# Fitting a nanobody to a recombinase domain-containing protein

The surface covered by this nanobody was mostly helical, with neighboring loops and a little strand. It mixed nonpolar side chains with charged ones, including glutamates, lysines and an arginine. It belonged to a recombinase domain-containing protein from a Verrucomicrobiota bacterium, and the sequence used may represent just one domain.

Target sequence: MELEILQIMKQAAGTKFSYKEIGKLLDRDAYRENAHWARPILEKLAFERHIWKDEAFYVYPTEQQRSEHRRKEGKVKASGEK

Starting nanobody (VHH, 121 residues): QVQLVESGGGLVQAGGSLRLSCAASGFTSNILVMAWYRQAPGKEREWVAAILTVAGYTRYADSVKGRFTISRDNAKNTVYLQMNSLKPEDTAVYYCNVDEIIPDGDLYDYWGQGTQVTVSA

All structures and binding effects here were computed rather than measured, so they may be mistaken. Residues are numbered sequentially along each chain, without an antibody scheme.

At the start, the binder's CDR1 and CDR2 loops lay over target I8, T15, F17 and L25, while its framework residues Y37 and W47 met target R28. In CDR3, binder D106 paired with target K20, and binder D99 and D109 with target K24. Each mutant was built from the current lead, the best design so far, and compared with it.

## 1. L32→I and G105→N

Checked in silico, L32→I with G105→N looked like a downgrade. In CDR1, isoleucine kept leucine's contacts with target T15 and F17. In CDR3, asparagine rested against target Y19 but lost glycine's backbone hydrogen bond to target S18, and binder V33 came away from target E21 and L25. Glycine permits unusual backbone shapes, which may have mattered, but neither substitution was tested alone.

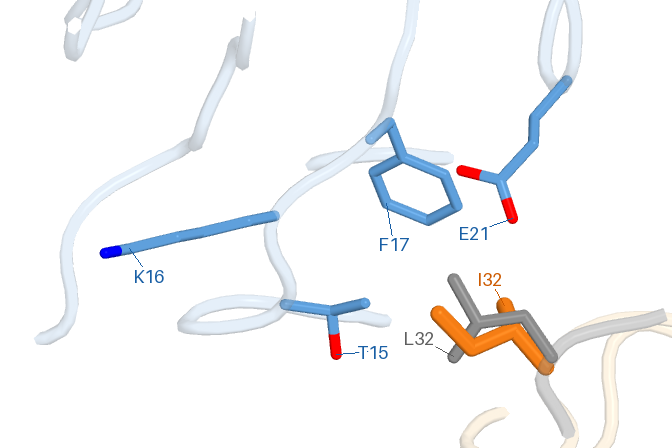
The L32→I site, with the old side chain in gray, the new one in orange, and target T15, K16, F17 and E21 in blue. These views use one predicted model apiece and draw its polar contacts as dashes; the text follows the consensus of the predictions, so the two can differ.

## 2. I101→V

According to the prediction, I101→V made the binder better at holding the target. This CDR3 residue lay against target E21 and F57 both before and after, and binder V33 lost its contact with target E21. Valine is one carbon smaller and may have fitted more easily, though the contacts offered no clear reason. This mutant became the current lead.

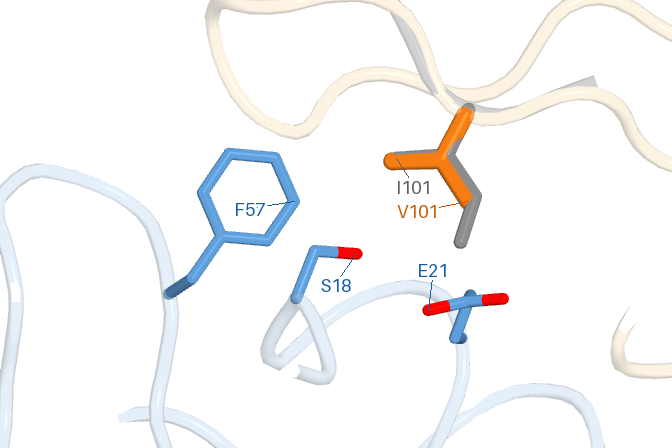
The I101→V site beside target S18, E21 and F57.

## 3. G56→S and I102→G

The mutant with G56→S and I102→G showed improved predicted binding. Position 56 in CDR2, previously without a steady partner, gained a backbone hydrogen bond to target Q11, and binder V54 settled against target A12. Position 102 in CDR3 only grazed target F57 either way. The new bond or a more flexible CDR3 could have helped, and both substitutions were carried forward.

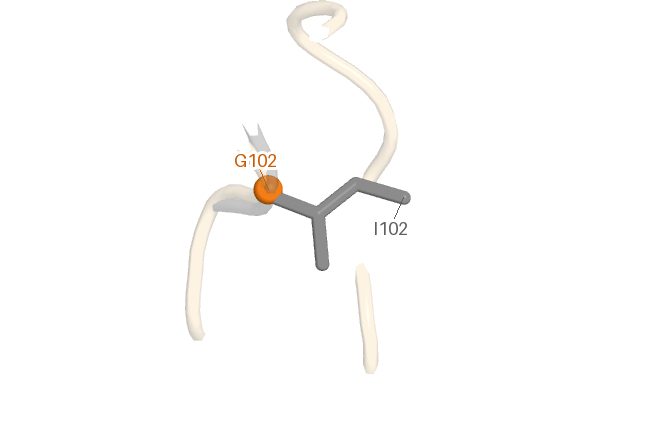
The I102→G site, with no target residue near enough to draw.

## 4. D99→H

Predicted affinity for D99→H was severely compromised. The CDR3 aspartate had lain against target K24 and formed a salt bridge with it, which a mostly neutral histidine cannot do. The mutant could not be placed reliably on the target, so the cause of the drop remained uncertain.

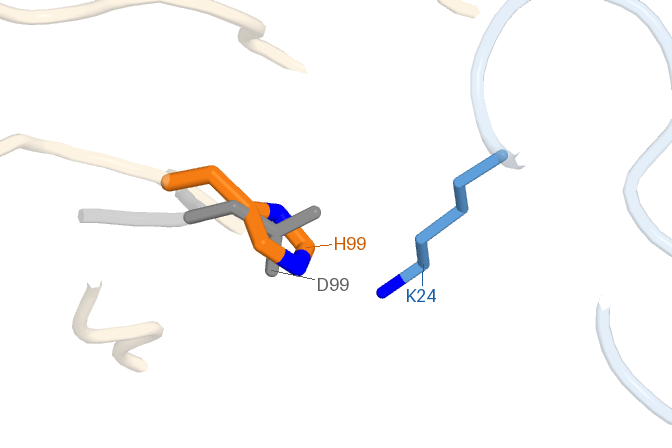
D99→H near target K24, with the mutant laid onto the earlier design's pose.

## 5. A55→V, P103→E and L107→F

Together, A55→V, P103→E and L107→F made for a far worse binder in the model. Binder A55 in CDR2 had touched target Q11. In CDR3, P103 had brushed target A56 and F57, and L107 had nestled against target K20, E21 and K24. No dependable complex emerged, leaving added bulk, added charge and the loss of proline's stiffness as possible causes.

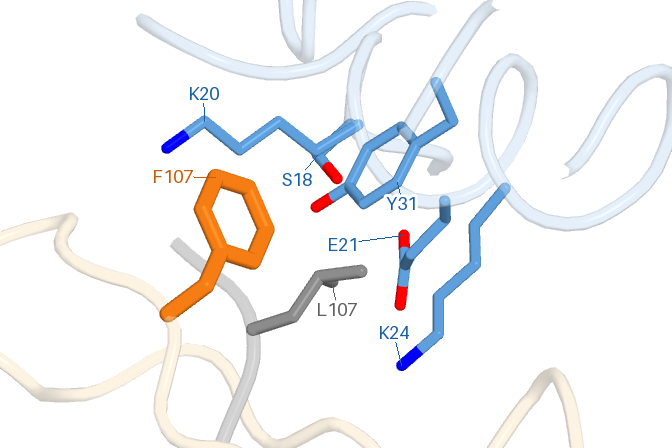
The L107→F site with target S18, K20, E21, K24 and Y31.

## 6. L52→K

Per the model, L52→K probably lowered affinity a great deal. The CDR2 lysine kept leucine's contact with target F17 and added a salt bridge to target E21, while binder R59 gained contact with target L25. However, binder L32 left target T15 and F17, and binder V33 left target L25. A charge in this nonpolar patch seems to have cost more in neighboring packing than the bridge repaid.

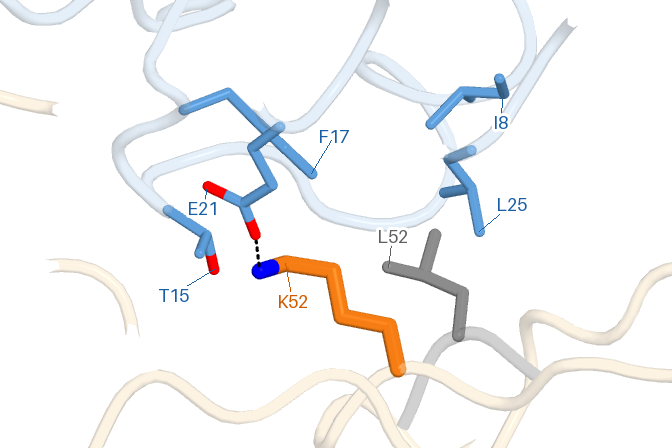
The L52→K site among target I8, T15, F17, E21 and L25.

## 7. L32→I, Y57→I and G105→D

In silico, the combination of L32→I, Y57→I and G105→D looked like a major downgrade. Binder Y57 in CDR2 had hydrogen-bonded to target E4 and covered target I8, L25 and L26, and isoleucine lacks both its hydroxyl and its reach. Binder L32 had met target T15 and F17, and binder G105 had bonded to target S18. With no trustworthy placement, the loss could not be assigned to one substitution.

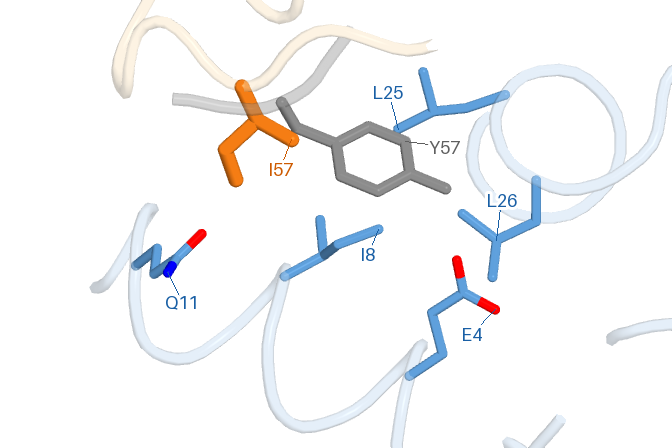
The binder's Y57→I site with target E4, I8, Q11, L25 and L26.

## 8. D99→H and D106→E

The prediction was that D99→H with D106→E left the binder much worse at holding the target. The two CDR3 aspartates had formed salt bridges to target K24 and K20, respectively. Glutamate preserves the negative charge and histidine does not, but the modelled complex was too uncertain to show what either did.

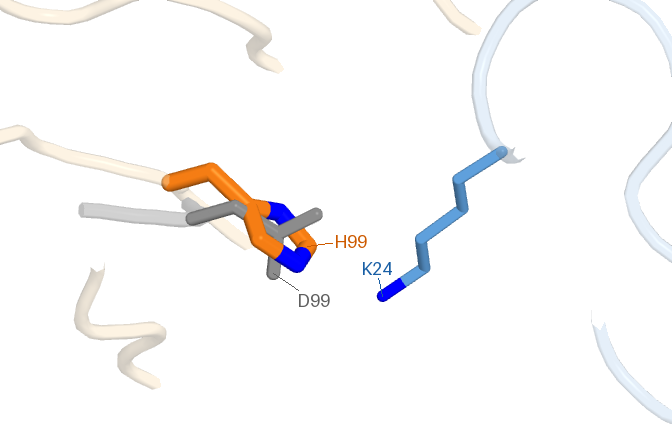
D99→H beside target K24, with the mutant superimposed on the earlier design's pose.

## 9. D99→H and Y108→E

The mutant carrying D99→H and Y108→E showed essentially unchanged predicted binding. Histidine gave up the salt bridge to target K24 and instead lay against target E21, forming a hydrogen bond. Position 108 in CDR3 had no lasting target contact as either residue. Since D99→H alone had fared so poorly, Y108→E apparently compensated, though the contacts did not reveal how. Neither substitution was kept.

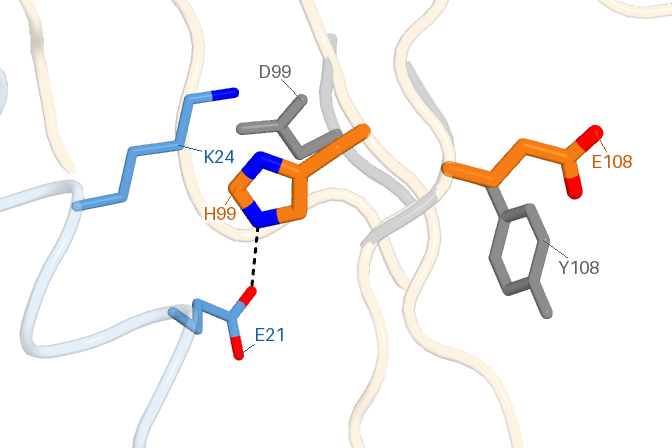
D99→H and Y108→E, shown with target E21 and K24.

## 10. D106→E

Computed affinity for D106→E was about the same. The longer glutamate kept the salt bridge to target K20 and also lay along that lysine, while binder V54 picked up target T15. Either acid seemed to serve here, and the current lead stayed as it was.

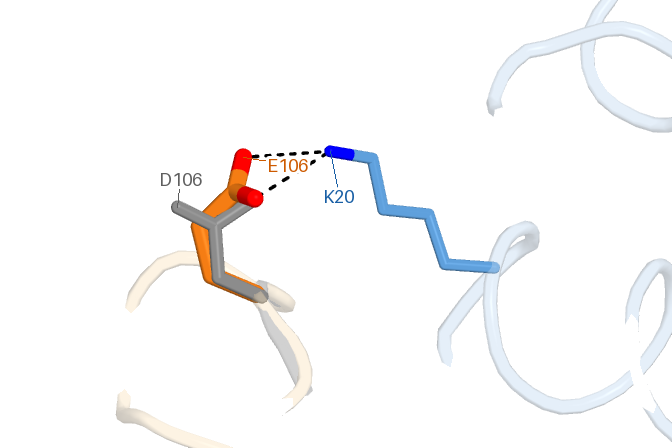
The D106→E site next to target K20.

## 11. L52→I, L107→F and Y108→E

Against the target, L52→I, L107→F and Y108→E were predicted to make a far worse binder. Binder L52 had contacted target F17, binder L107 had contacted target K20, E21 and K24, and binder Y108 had no regular partner. Reshaping two packed leucines may have spoiled the fit, but there was no reliable structure to confirm it.

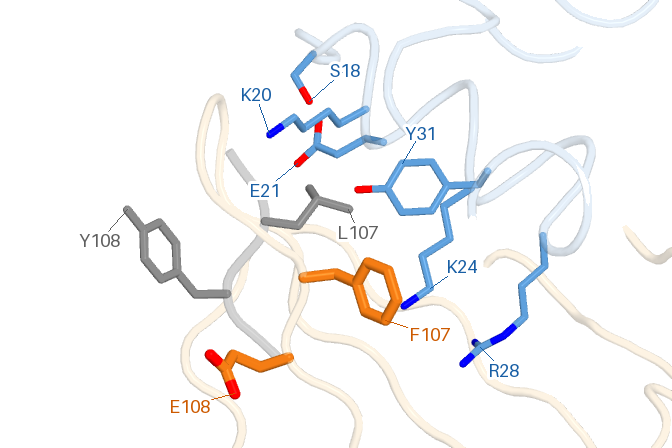
L107→F and Y108→E with target S18, K20, E21, K24, R28 and Y31.

## 12. S29→F, D99→H and D106→E

Per the model, S29→F, D99→H and D106→E together probably boosted affinity. Binder H99 again exchanged target K24 for a hydrogen bond to target E21, and binder E106 held target K20 by charge and packing. Binder R59 lost its bond to the backbone of target L25 and its packing against target L26, and binder V101 left target E21.

Position 29 in CDR1 made no steady target contact before or after. Yet S29→F was the only difference from mutant 8, so it mattered in this combination, for reasons the contacts did not explain. All three substitutions entered the current lead.

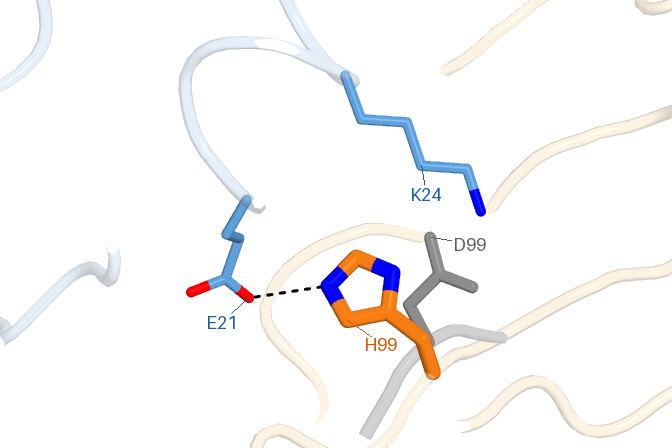
The D99→H site with target E21 and K24.

## 13. L107→F

Checked computationally on its own, L107→F looked like a steep downgrade. Phenylalanine still touched target K20 and K24 but lost leucine's contact with target E21. Elsewhere, binder L32 left target E21, binder Y57 left target L26, and binder V54 shifted from target A12 to T15. Binder R59 gained a salt bridge to target E4 and contact with target L26. The wide, rigid ring may have nudged the whole binder out of its preferred position.

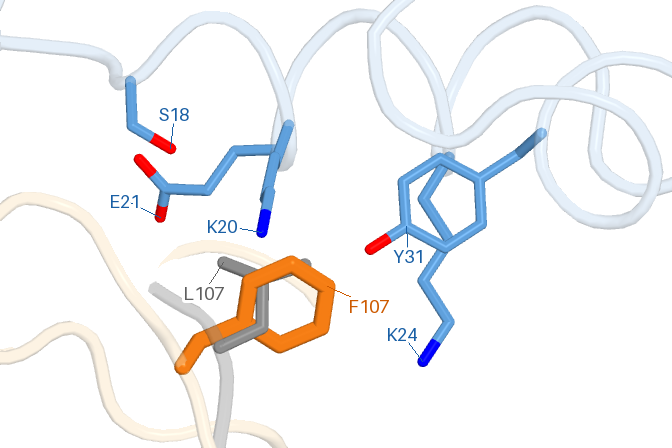
L107→F alongside target S18, K20, E21, K24 and Y31.

## 14. S56→D and Y57→M

According to the prediction, S56→D with Y57→M greatly weakened the binder's hold. Binder S56 had made a backbone hydrogen bond to target Q11, and binder Y57 had bonded to target E4 while covering target I8, L25 and L26. Methionine has no ring or hydroxyl, and aspartate might be repelled by target E4. Both ideas remained guesses, as no convincing binding arrangement was found.

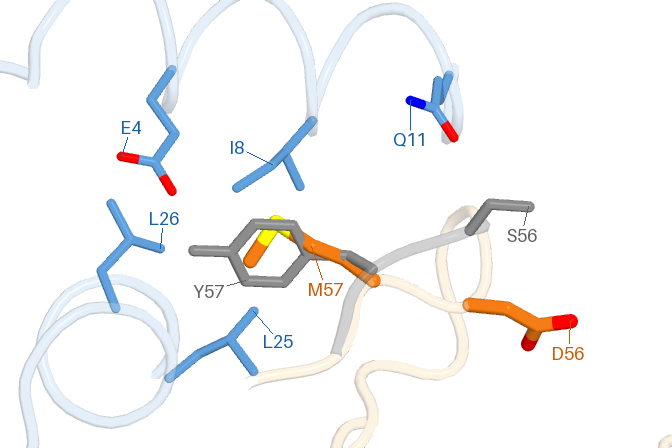
Y57→M and S56→D near target E4, I8, Q11, L25 and L26, with the mutant laid onto the earlier design's pose.

## 15. A50→I and V54→T

The mutant with A50→I and V54→T showed sharply reduced binding in the model. In CDR2, A50 had only skimmed target L25 and R28, while V54 had sat against target A12. Isoleucine may have been too large, or threonine too polar, but the mutant's position on the target was unresolved.

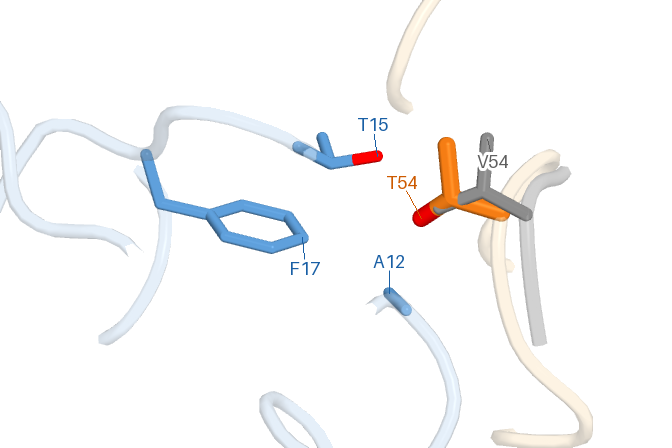
V54→T near target A12, T15 and F17, with the mutant overlaid on the earlier design's pose.

## 16. L52→M, Y57→F and L107→S

Expected affinity fell heavily with L52→M, Y57→F and L107→S. Binder L52 had rested on target F17 and L25, and methionine is more flexible. Phenylalanine removed the hydroxyl available to bond with target E4, and serine removed most of the side chain that had met target K20, E21 and K24. Any of these could have contributed, and no credible complex was available to separate them.

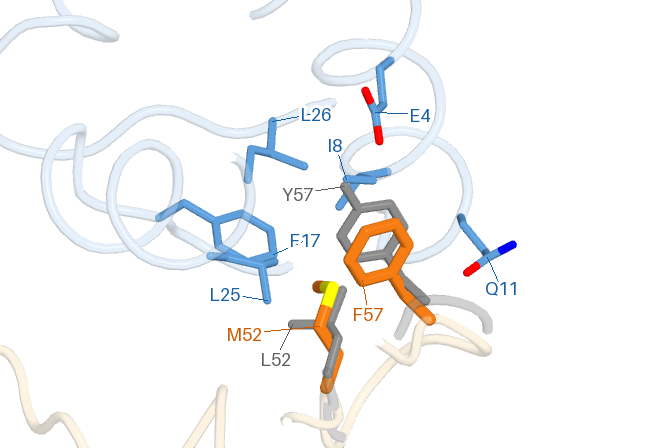
The binder's Y57→F and L52→M sites with target E4, I8, Q11, F17, L25 and L26.

## 17. H99→N and V101→T

H99→N with V101→T made for a much worse predicted binder. Asparagine lost histidine's hold on target E21 and scarcely reached target K24. Threonine kept valine's contact with target F57 and took over both the packing and the hydrogen bond at target E21. Binder E106 no longer lay along target K20, although binder V54 and R59 gained contacts. These exchanges did not readily explain so large a drop, and the current lead was retained.

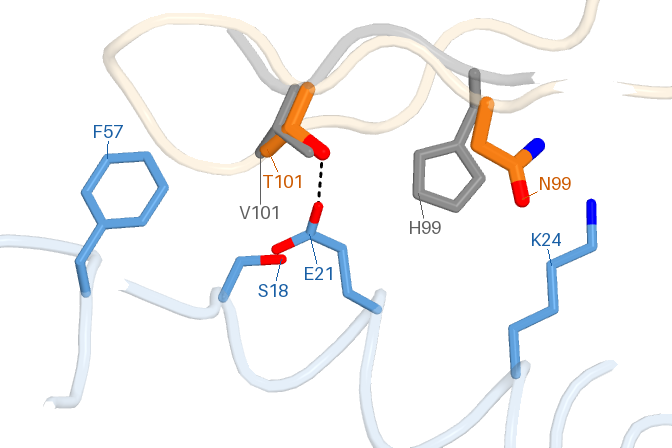
V101→T and H99→N with target S18, E21, K24 and F57.

## The final design

The best design overall was mutant 12, which carried S29→F, G56→S, D99→H, I101→V, I102→G and D106→E. It was predicted to bind far better than the starting nanobody, with a confidently modelled interface.

Final sequence: QVQLVESGGGLVQAGGSLRLSCAASGFTFNILVMAWYRQAPGKEREWVAAILTVASYTRYADSVKGRFTISRDNAKNTVYLQMNSLKPEDTAVYYCNVHEVGPDGELYDYWGQGTQVTVSA

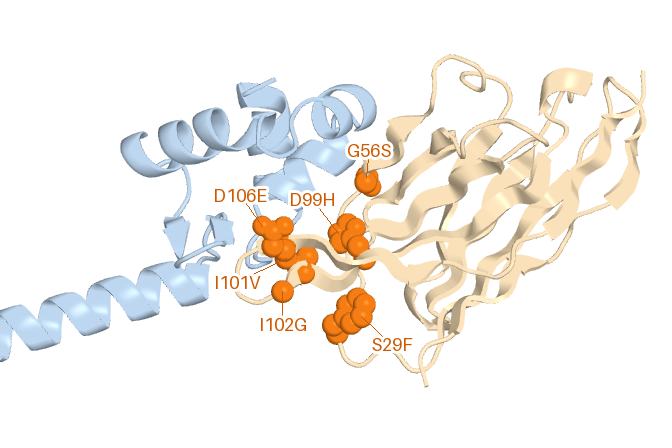
The whole final complex, with the target in pale blue, the binder in pale orange, and side chains that differ from the start as orange spheres.

## What this target wants from a binder

The predictions favored nonpolar side chains over target F17 and L25, supplied by binder L32, V33 and L52. Beside them, binder Y57 combined broad packing with a hydrogen bond to target E4. Every mutant replacing that tyrosine fared far worse, though it was never changed alone. Binder Y37 and W47 held target R28, and binder S56 and G105 made backbone hydrogen bonds to target Q11 and S18.

Around the target's lysines, the favored CDR3 had either acid at 106 for target K20, an aspartate at 109 (never varied) for target K24, and leucine at 107 against both. Valine was preferred to isoleucine at binder position 101, next to target F57. Histidine at binder position 99 could engage target E21, but was tolerated only alongside S29→F or Y108→E.

The clearest things to avoid, according to the predictions, were lysine at binder position 52, phenylalanine at 107, and D99→H on its own.